Client: The target is a GyrI-like domain-containing protein from Paenibacillus: MELYILENTRTNNFIDPDMYSKITGIWQNVQGRPEVANMVIYGVYHNYESNYKGDYDLSIATSSFNTAKKLTVSEQGYTIFKVDRSKENGVFEAWQHIWALEESGELDRTYTLDYEKYDVNGEIEIFIAVNRD

The starting minibinder is: DEEELKEVMEEFLEEVMSEDDDDDDDDESEVERLLRKIKKAKKKFYDYLEENGLDEEDEEVQKYIRKFNSLLRRLIGYFFFRQ

Here is the predicted structure of the unmutated complex.
Amino acid sequence: MELYILENTRTNNFIDPDMYSKITGIWQNVQGRPEVANMVIYGVYHNYESNYKGDYDLSIATSSFNTAKKLTVSEQGYTIFKVDRSKENGVFEAWQHIWALEESGELDRTYTLDYEKYDVNGEIEIFIAVNRD
Amino acid sequence: DEEELKEVMEEFLEEVMSEDDDDDDDDESEVERLLRKIKKAKKKFYDYLEENGLDEEDEEVQKYIRKFNSLLRRLIGYFFFRQ
Repeated sequence: MELYILENTRTNNFIDPDMYSKITGIWQNVQGRPEVANMVIYGVYHNYESNYKGDYDLSIATSSFNTAKKLTVSEQGYTIFKVDRSKENGVFEAWQHIWALEESGELDRTYTLDYEKYDVNGEIEIFIAVNRD
Repeated sequence: DEEELKEVMEEFLEEVMSEDDDDDDDDESEVERLLRKIKKAKKKFYDYLEENGLDEEDEEVQKYIRKFNSLLRRLIGYFFFRQ
């Protein structure tokens, strides 16, 4: 699957004092684009420098038209988690479930590329890269 | 201890998602309010770590710090998607 980058930023969850403003800025820029109102949008977390201390990229991307930068995303090697839209904390519960499965050993994450798919019908799915044993 | 830290993270993150806040400013944009709530939740989380003697240099502690910041980051995307 090829995704085309609309916006990108590079940050660090641990040491970057501007992480939240950078993340907010790229989402604001995408939201200000009228052409994305009827498109599936992807939030792609990739280019992990290292483990929990490392820098990473967050790309907001589309499959609906070409841009100057693209990502080739494998269509295999993901476990998919659907966010429960009936709950205010649905995104929390989805990630807590992912962490519980990871901690129990049921989900063997690679930390290579993970993404969130924001469908036009309001559905949100989290794609977690896993080892294929 | 691990369960307590997880519950504390959830509590602080739920405060970010709340639409009601005693500190709301009439001139504050939705984005500015989100960033202020994130800063407040982050401060509460790091204060909790310090008060309980949890060292930021400890690998297990850093794992939870990353999870907390990851959730806050993801809430930003979710916030804009719901708008």

Consultant: Every structure and binding effect here is computed, not measured.

Client: The first step makes the binder replacements E56V and N69S. What happens?

Consultant: Loop residue E56 grazes target F14, while N69, on helix 3, hydrogen-bonds to target N13 and Y20. No real change is expected, so the start remains the working design. V56 has no lasting contact and S69 only brushes the target, suggesting that those bonds are dispensable.

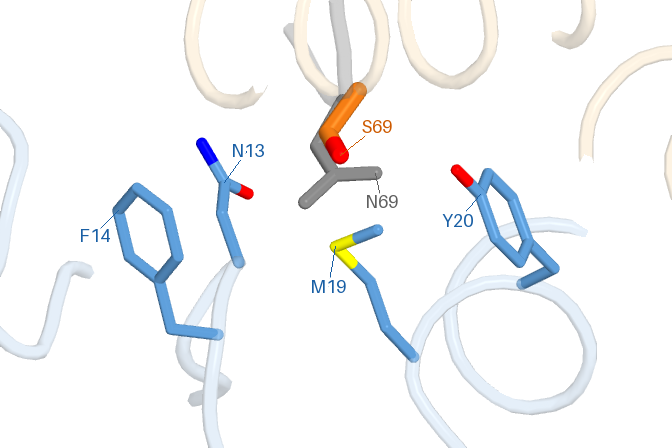
N69S near target N13, M19 and Y20, with the old side chain gray, the new one orange and target residues blue. Dashes in these pictures mark polar contacts in a single prediction; the discussion ignores those that don't recur across predictions.

Client: What about R73I with G77N?

Consultant: Both sit on helix 3. R73 lies against target I23, Y45 and Y56, bonding to Y56; G77 hardly reaches target W27 and Y118. The pair is expected to help and is kept. I73 nestles against target M19, Y20 and I23, and N77 hydrogen-bonds to target W27, Y45 and E116. Isoleucine probably suits that greasy patch, while the amide reaches polar groups that glycine cannot.

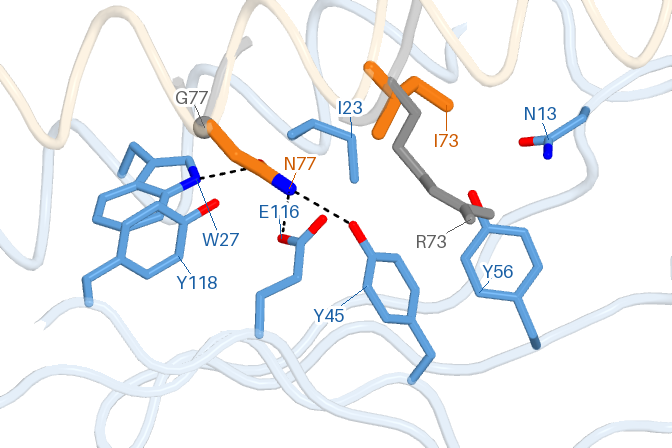
R73I and G77N among target I23, W27, Y45 and E116.

Client: And K6M with I73F?

Consultant: K6, on helix 1, skims target Q96; I73 occupies the patch just described. These are expected to hurt badly and are dropped. No reliable binding arrangement emerges. A rigid ring may crowd the patch, though K6M could contribute.

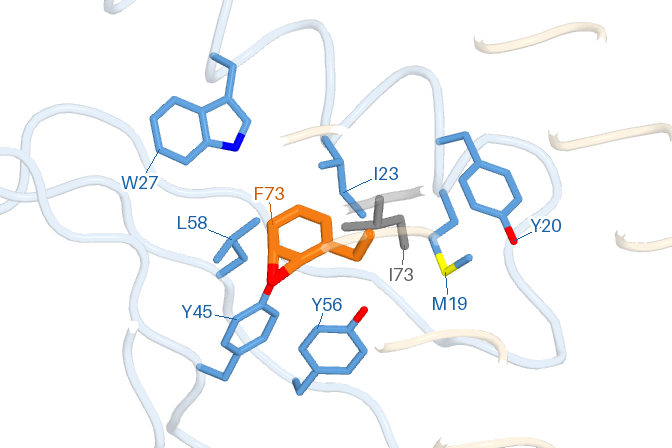
I73F beside target M19, Y20 and I23.

Client: How do N69I and Q83N fare?

Consultant: N69 sits among target N13, M19 and Y20, and the terminal Q83 just reaches target Q31. Expect them to hurt severely, so neither stays. The binder's placement becomes uncertain. Since serine was tolerated at 69, a bulky branched side chain is my suspect.

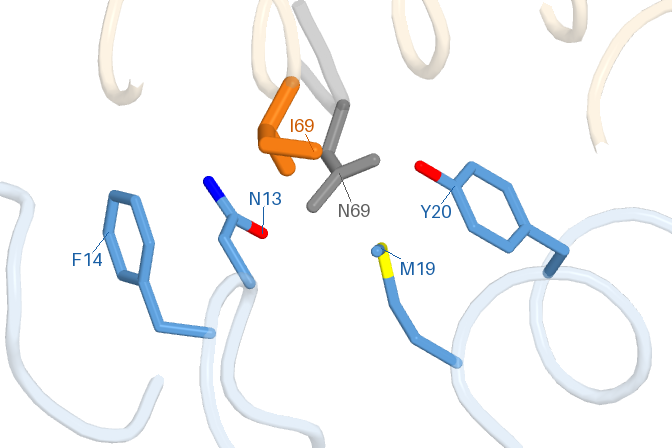
N69I beside target N13, M19 and Y20.

Client: Suppose we take L72Y and N77Q?

Consultant: L72, on helix 3, rests on target Y20, and N77 bonds to target W27, Y45 and E116. This too is expected to hurt greatly and is discarded. Without a trustworthy modelled complex, I can only guess that tyrosine is too large or glutamine misplaces the amide.

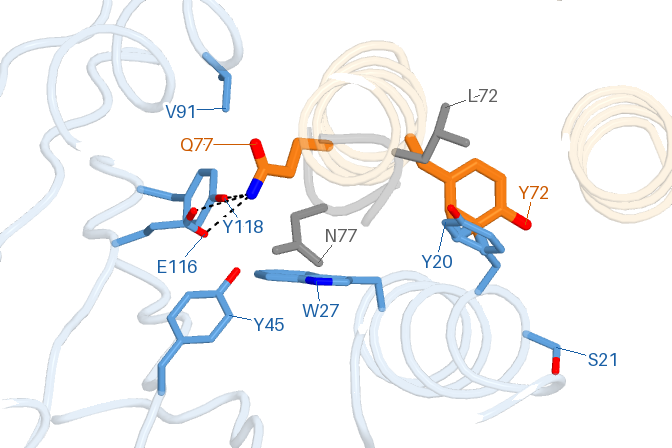
L72Y and N77Q near target Y20, W27, Y45 and E116.

Client: What comes of R66Y and Y78L?

Consultant: On helix 3, R66 contacts target F14, Y52 and K53, and Y78 covers target V91 and I124. Together they are expected to help, and they join the working design. Y66 lies against target N13, F14, Y52 and W99, hydrogen-bonding to W99, while L78 retains V91. Binder S70 also gains a bond to target N13. Tyrosine plausibly suits this aromatic cluster.

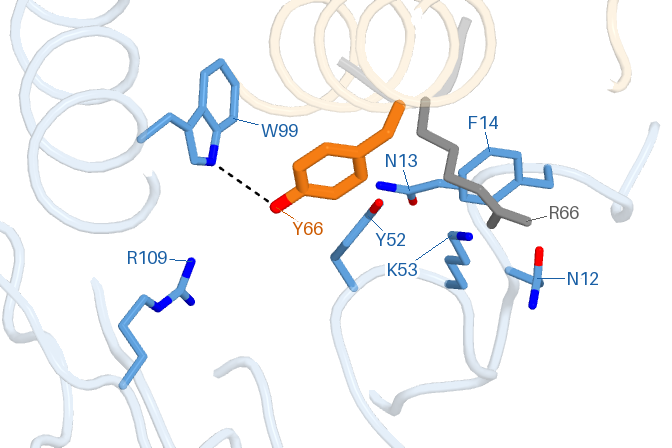
R66Y among target F14, Y52, K53 and W99.

Client: Now M17R with R74Q?

Consultant: M17, on helix 1, touches target E88, N89 and F92. R74, on helix 3, bonds to target Y45 and forms a salt bridge with E116. The expected effect is neutral, so neither is adopted. R17 loses target F92, while Q74 hydrogen-bonds to both of arginine's polar partners. A charge at 74 appears unnecessary.

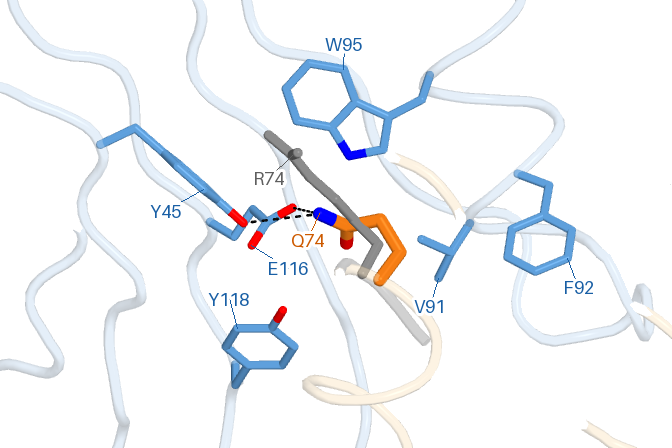
R74Q near target Y45, W95 and E116.

Client: And I38V plus Y66L?

Consultant: I38, on helix 2, leans on target Y20; Y66 sits in the aromatic cluster. They are expected to hurt, and the working design stands. V38 still meets target Y20, although binder L35 loses it. L66 keeps target F14 and Y52 but not W99, which may reflect the missing ring and hydroxyl.

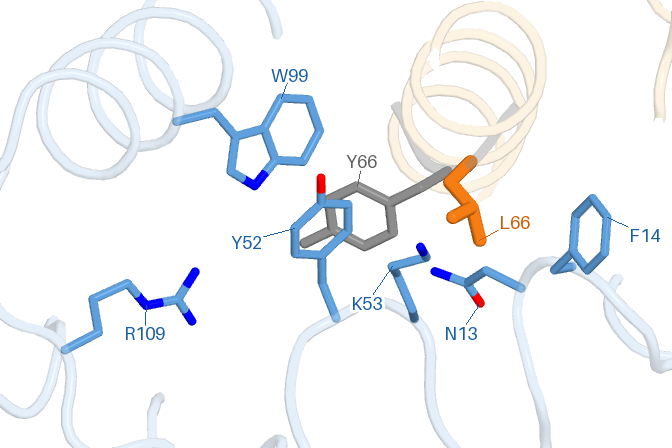
Y66L among target F14, Y52 and W99.

Client: What do K67H and R74L do?

Consultant: K67, on helix 3, lies along target W99 and pairs with E103; R74 bonds to target Y45 and E116. The combination is expected to hurt and is set aside. H67 contacts target W95 and W99 but gives up the salt bridge. L74 touches target W95 and I126 yet cannot hydrogen-bond through its side chain. Either polar loss could be responsible.

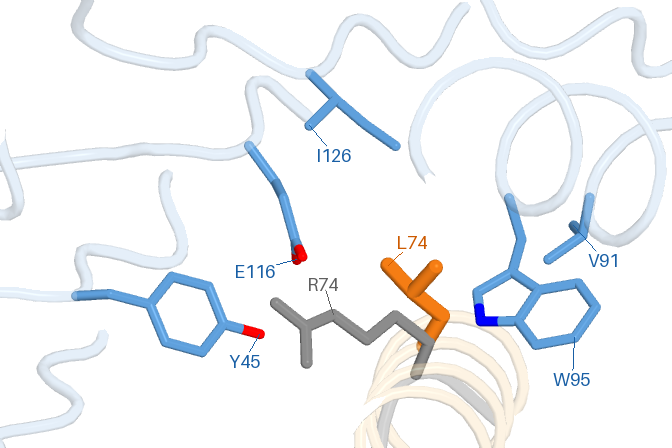
R74L near target Y45, W95, E116 and I126.

Client: How about L78D and F81V?

Consultant: L78 touches target V91, and F81, late in helix 3, lies on target Y118, G122 and I124. Little difference is expected, and we keep the working design. D78 makes only glancing contacts, and V81 meets target W27 and Y118. The contacts don't explain why these losses cost so little.

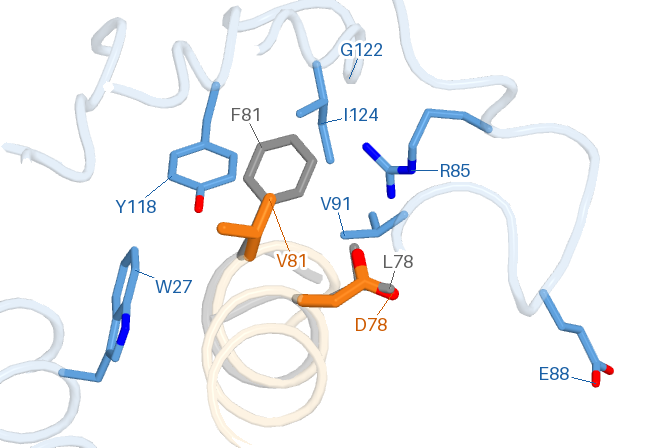
L78D and F81V near target W27, V91, Y118 and I124.

Client: Next, V31R and I73K?

Consultant: V31, on helix 2, brushes target T24 and Q28; I73 rests on target M19 and I23. They are expected to hurt a great deal, so both go. R31 lies against target Q28. K73 leaves target M19 and bonds to Y56, much like the original arginine. A charge in this largely hydrophobic spot may be costly, though V31R could share the blame.

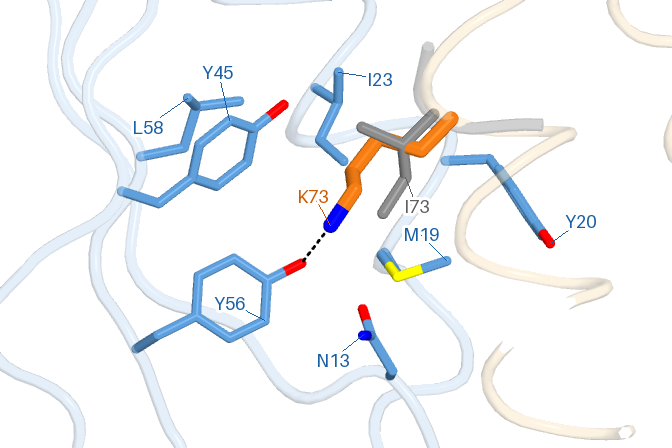
I73K among target M19, I23, Y45 and Y56.

Client: What if R74Q, I76V and N77H come together?

Consultant: R74 and N77 both bond to target Y45 and E116, N77 also to W27, and I76 touches target Y20 and I23. Binding is expected to hold level, so nothing carries forward. Q74 keeps those bonds, V76 shifts to target T24, and H77 bonds to target W27, E116 and Y118. Histidine apparently can fill asparagine's polar role.

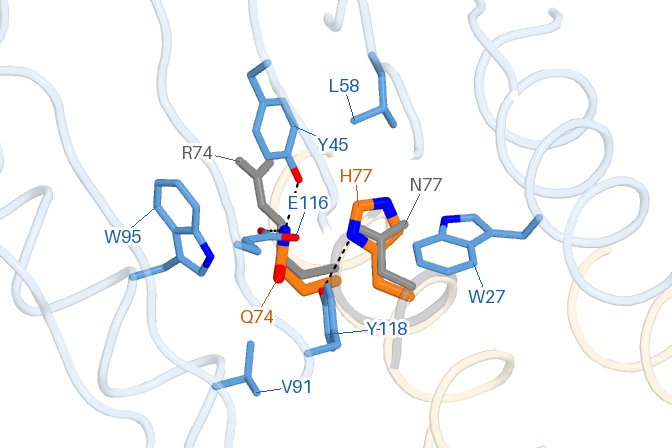
R74Q and N77H near target W27, Y45, E116 and Y118.

Client: And R74Q with N69A and F81Y?

Consultant: R74 pairs with target E116, N69 bonds to target N13 and Y20, and F81 covers target Y118, G122 and I124. This trio is expected to help and becomes the working design. A69 tucks against target N13, and Q74 bonds to target Y45 and E116. Y81 keeps the ring's contacts and adds hydrogen bonds to the target backbone at D119 and G122. Its hydroxyl is a plausible contributor, but no replacement is tested alone.

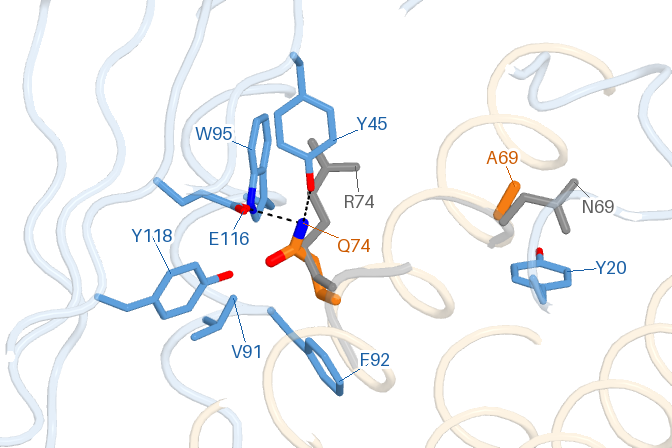
N69A and R74Q near target Y20, Y45, W95 and E116.

Client: Where do I73K and N77G lead?

Consultant: I73 contacts target M19, Y20 and I23, and N77 bonds to target W27, Y45 and E116. Reverting 77 alongside the lysine is expected to hurt, so we keep neither. K73 bonds to target N13 and Y56 but abandons M19 and Y20, while G77 scarcely makes contact. The new bonds probably cannot repay those losses.

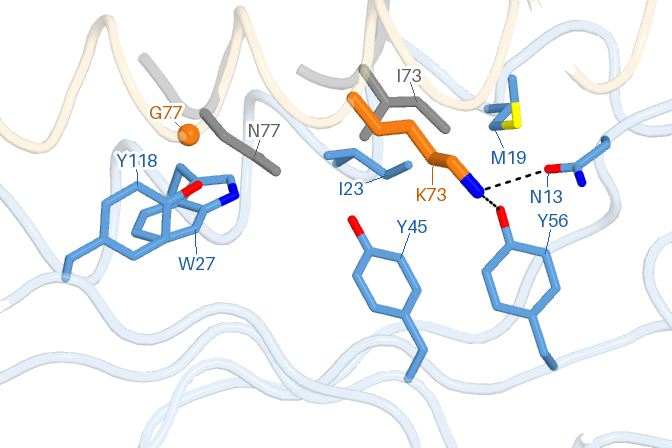
I73K and N77G near target N13, I23, W27 and Y56.

Client: What about L35T and Y81S?

Consultant: L35, on helix 2, sits against target Y20 and T24; Y81 bonds to target D119 and G122. Both are rejected, as the pair is expected to hurt. T35 has no persistent contact, and S81 touches only target Y118. Serine seems too short for those bonds, but valine was tolerated at 81, so losing L35 may matter too.

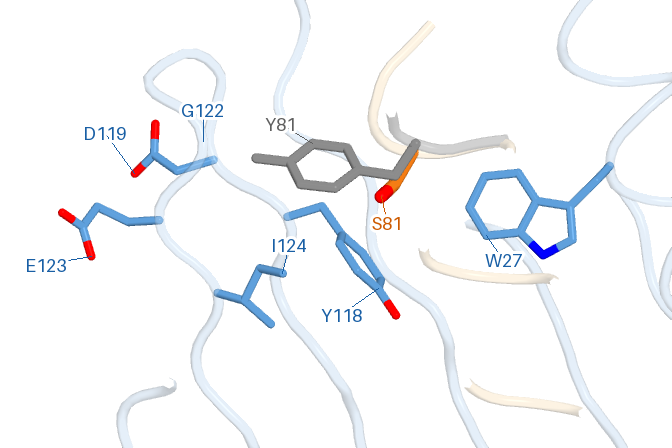
Y81S beside target Y118, D119 and G122.

Client: And M17R with D24P?

Consultant: M17 now touches only target F92, and loop residue D24 has no stable contact. These are expected to help and are kept. R17 forms a salt bridge with target E88 and bonds to its backbone, while P24 stays off the interface. The bridge, absent when M17R appeared earlier, may explain the gain, or proline may stiffen the loop.

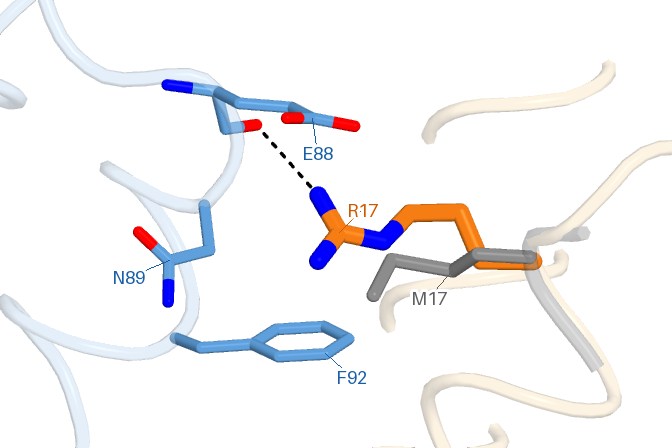
M17R near target E88, N89 and F92.

Client: Which design is best overall?

Consultant: This one, carrying M17R, D24P, R66Y, N69A, R73I, R74Q, G77N, Y78L and F81Y. It is predicted to bind far better than the start, with a confidently modelled interface: DEEELKEVMEEFLEEVRSEDDDDPDDDESEVERLLRKIKKAKKKFYDYLEENGLDEEDEEVQKYIYKFASLLIQLINLFFYRQ

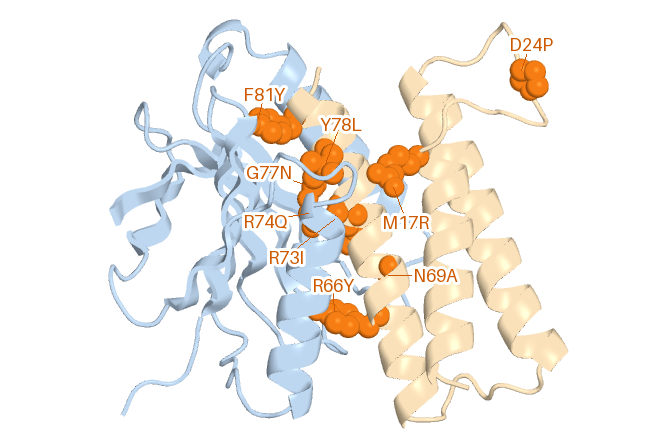
The final complex, with the target pale blue, the binder pale orange and side chains that differ from the start as orange spheres.

Client: So what does this target want?

Consultant: The predictions favor an interface carried by binder helix 3, though these preferences are inferred from combined replacements. They favor tyrosine at 66 for the target's aromatic cluster, a small residue at 69, and isoleucine at 73 against target M19, Y20 and I23. Positions 74 and 77 suit hydrogen-bonding side chains facing target Y45, E116 and W27, and tyrosine at 81 reaches the backbone at target D119 and G122. In support, binder L35 and L72 cover target Y20, while binder K67 and R17 pair with target E103 and E88.

They argue against large hydrophobic residues at 69, phenylalanine or lysine at 73, leucine at 66 or 74, glycine at 77, and shrinking 35 and 81 together. Treat tyrosine at 72 and glutamine at 77 with caution too.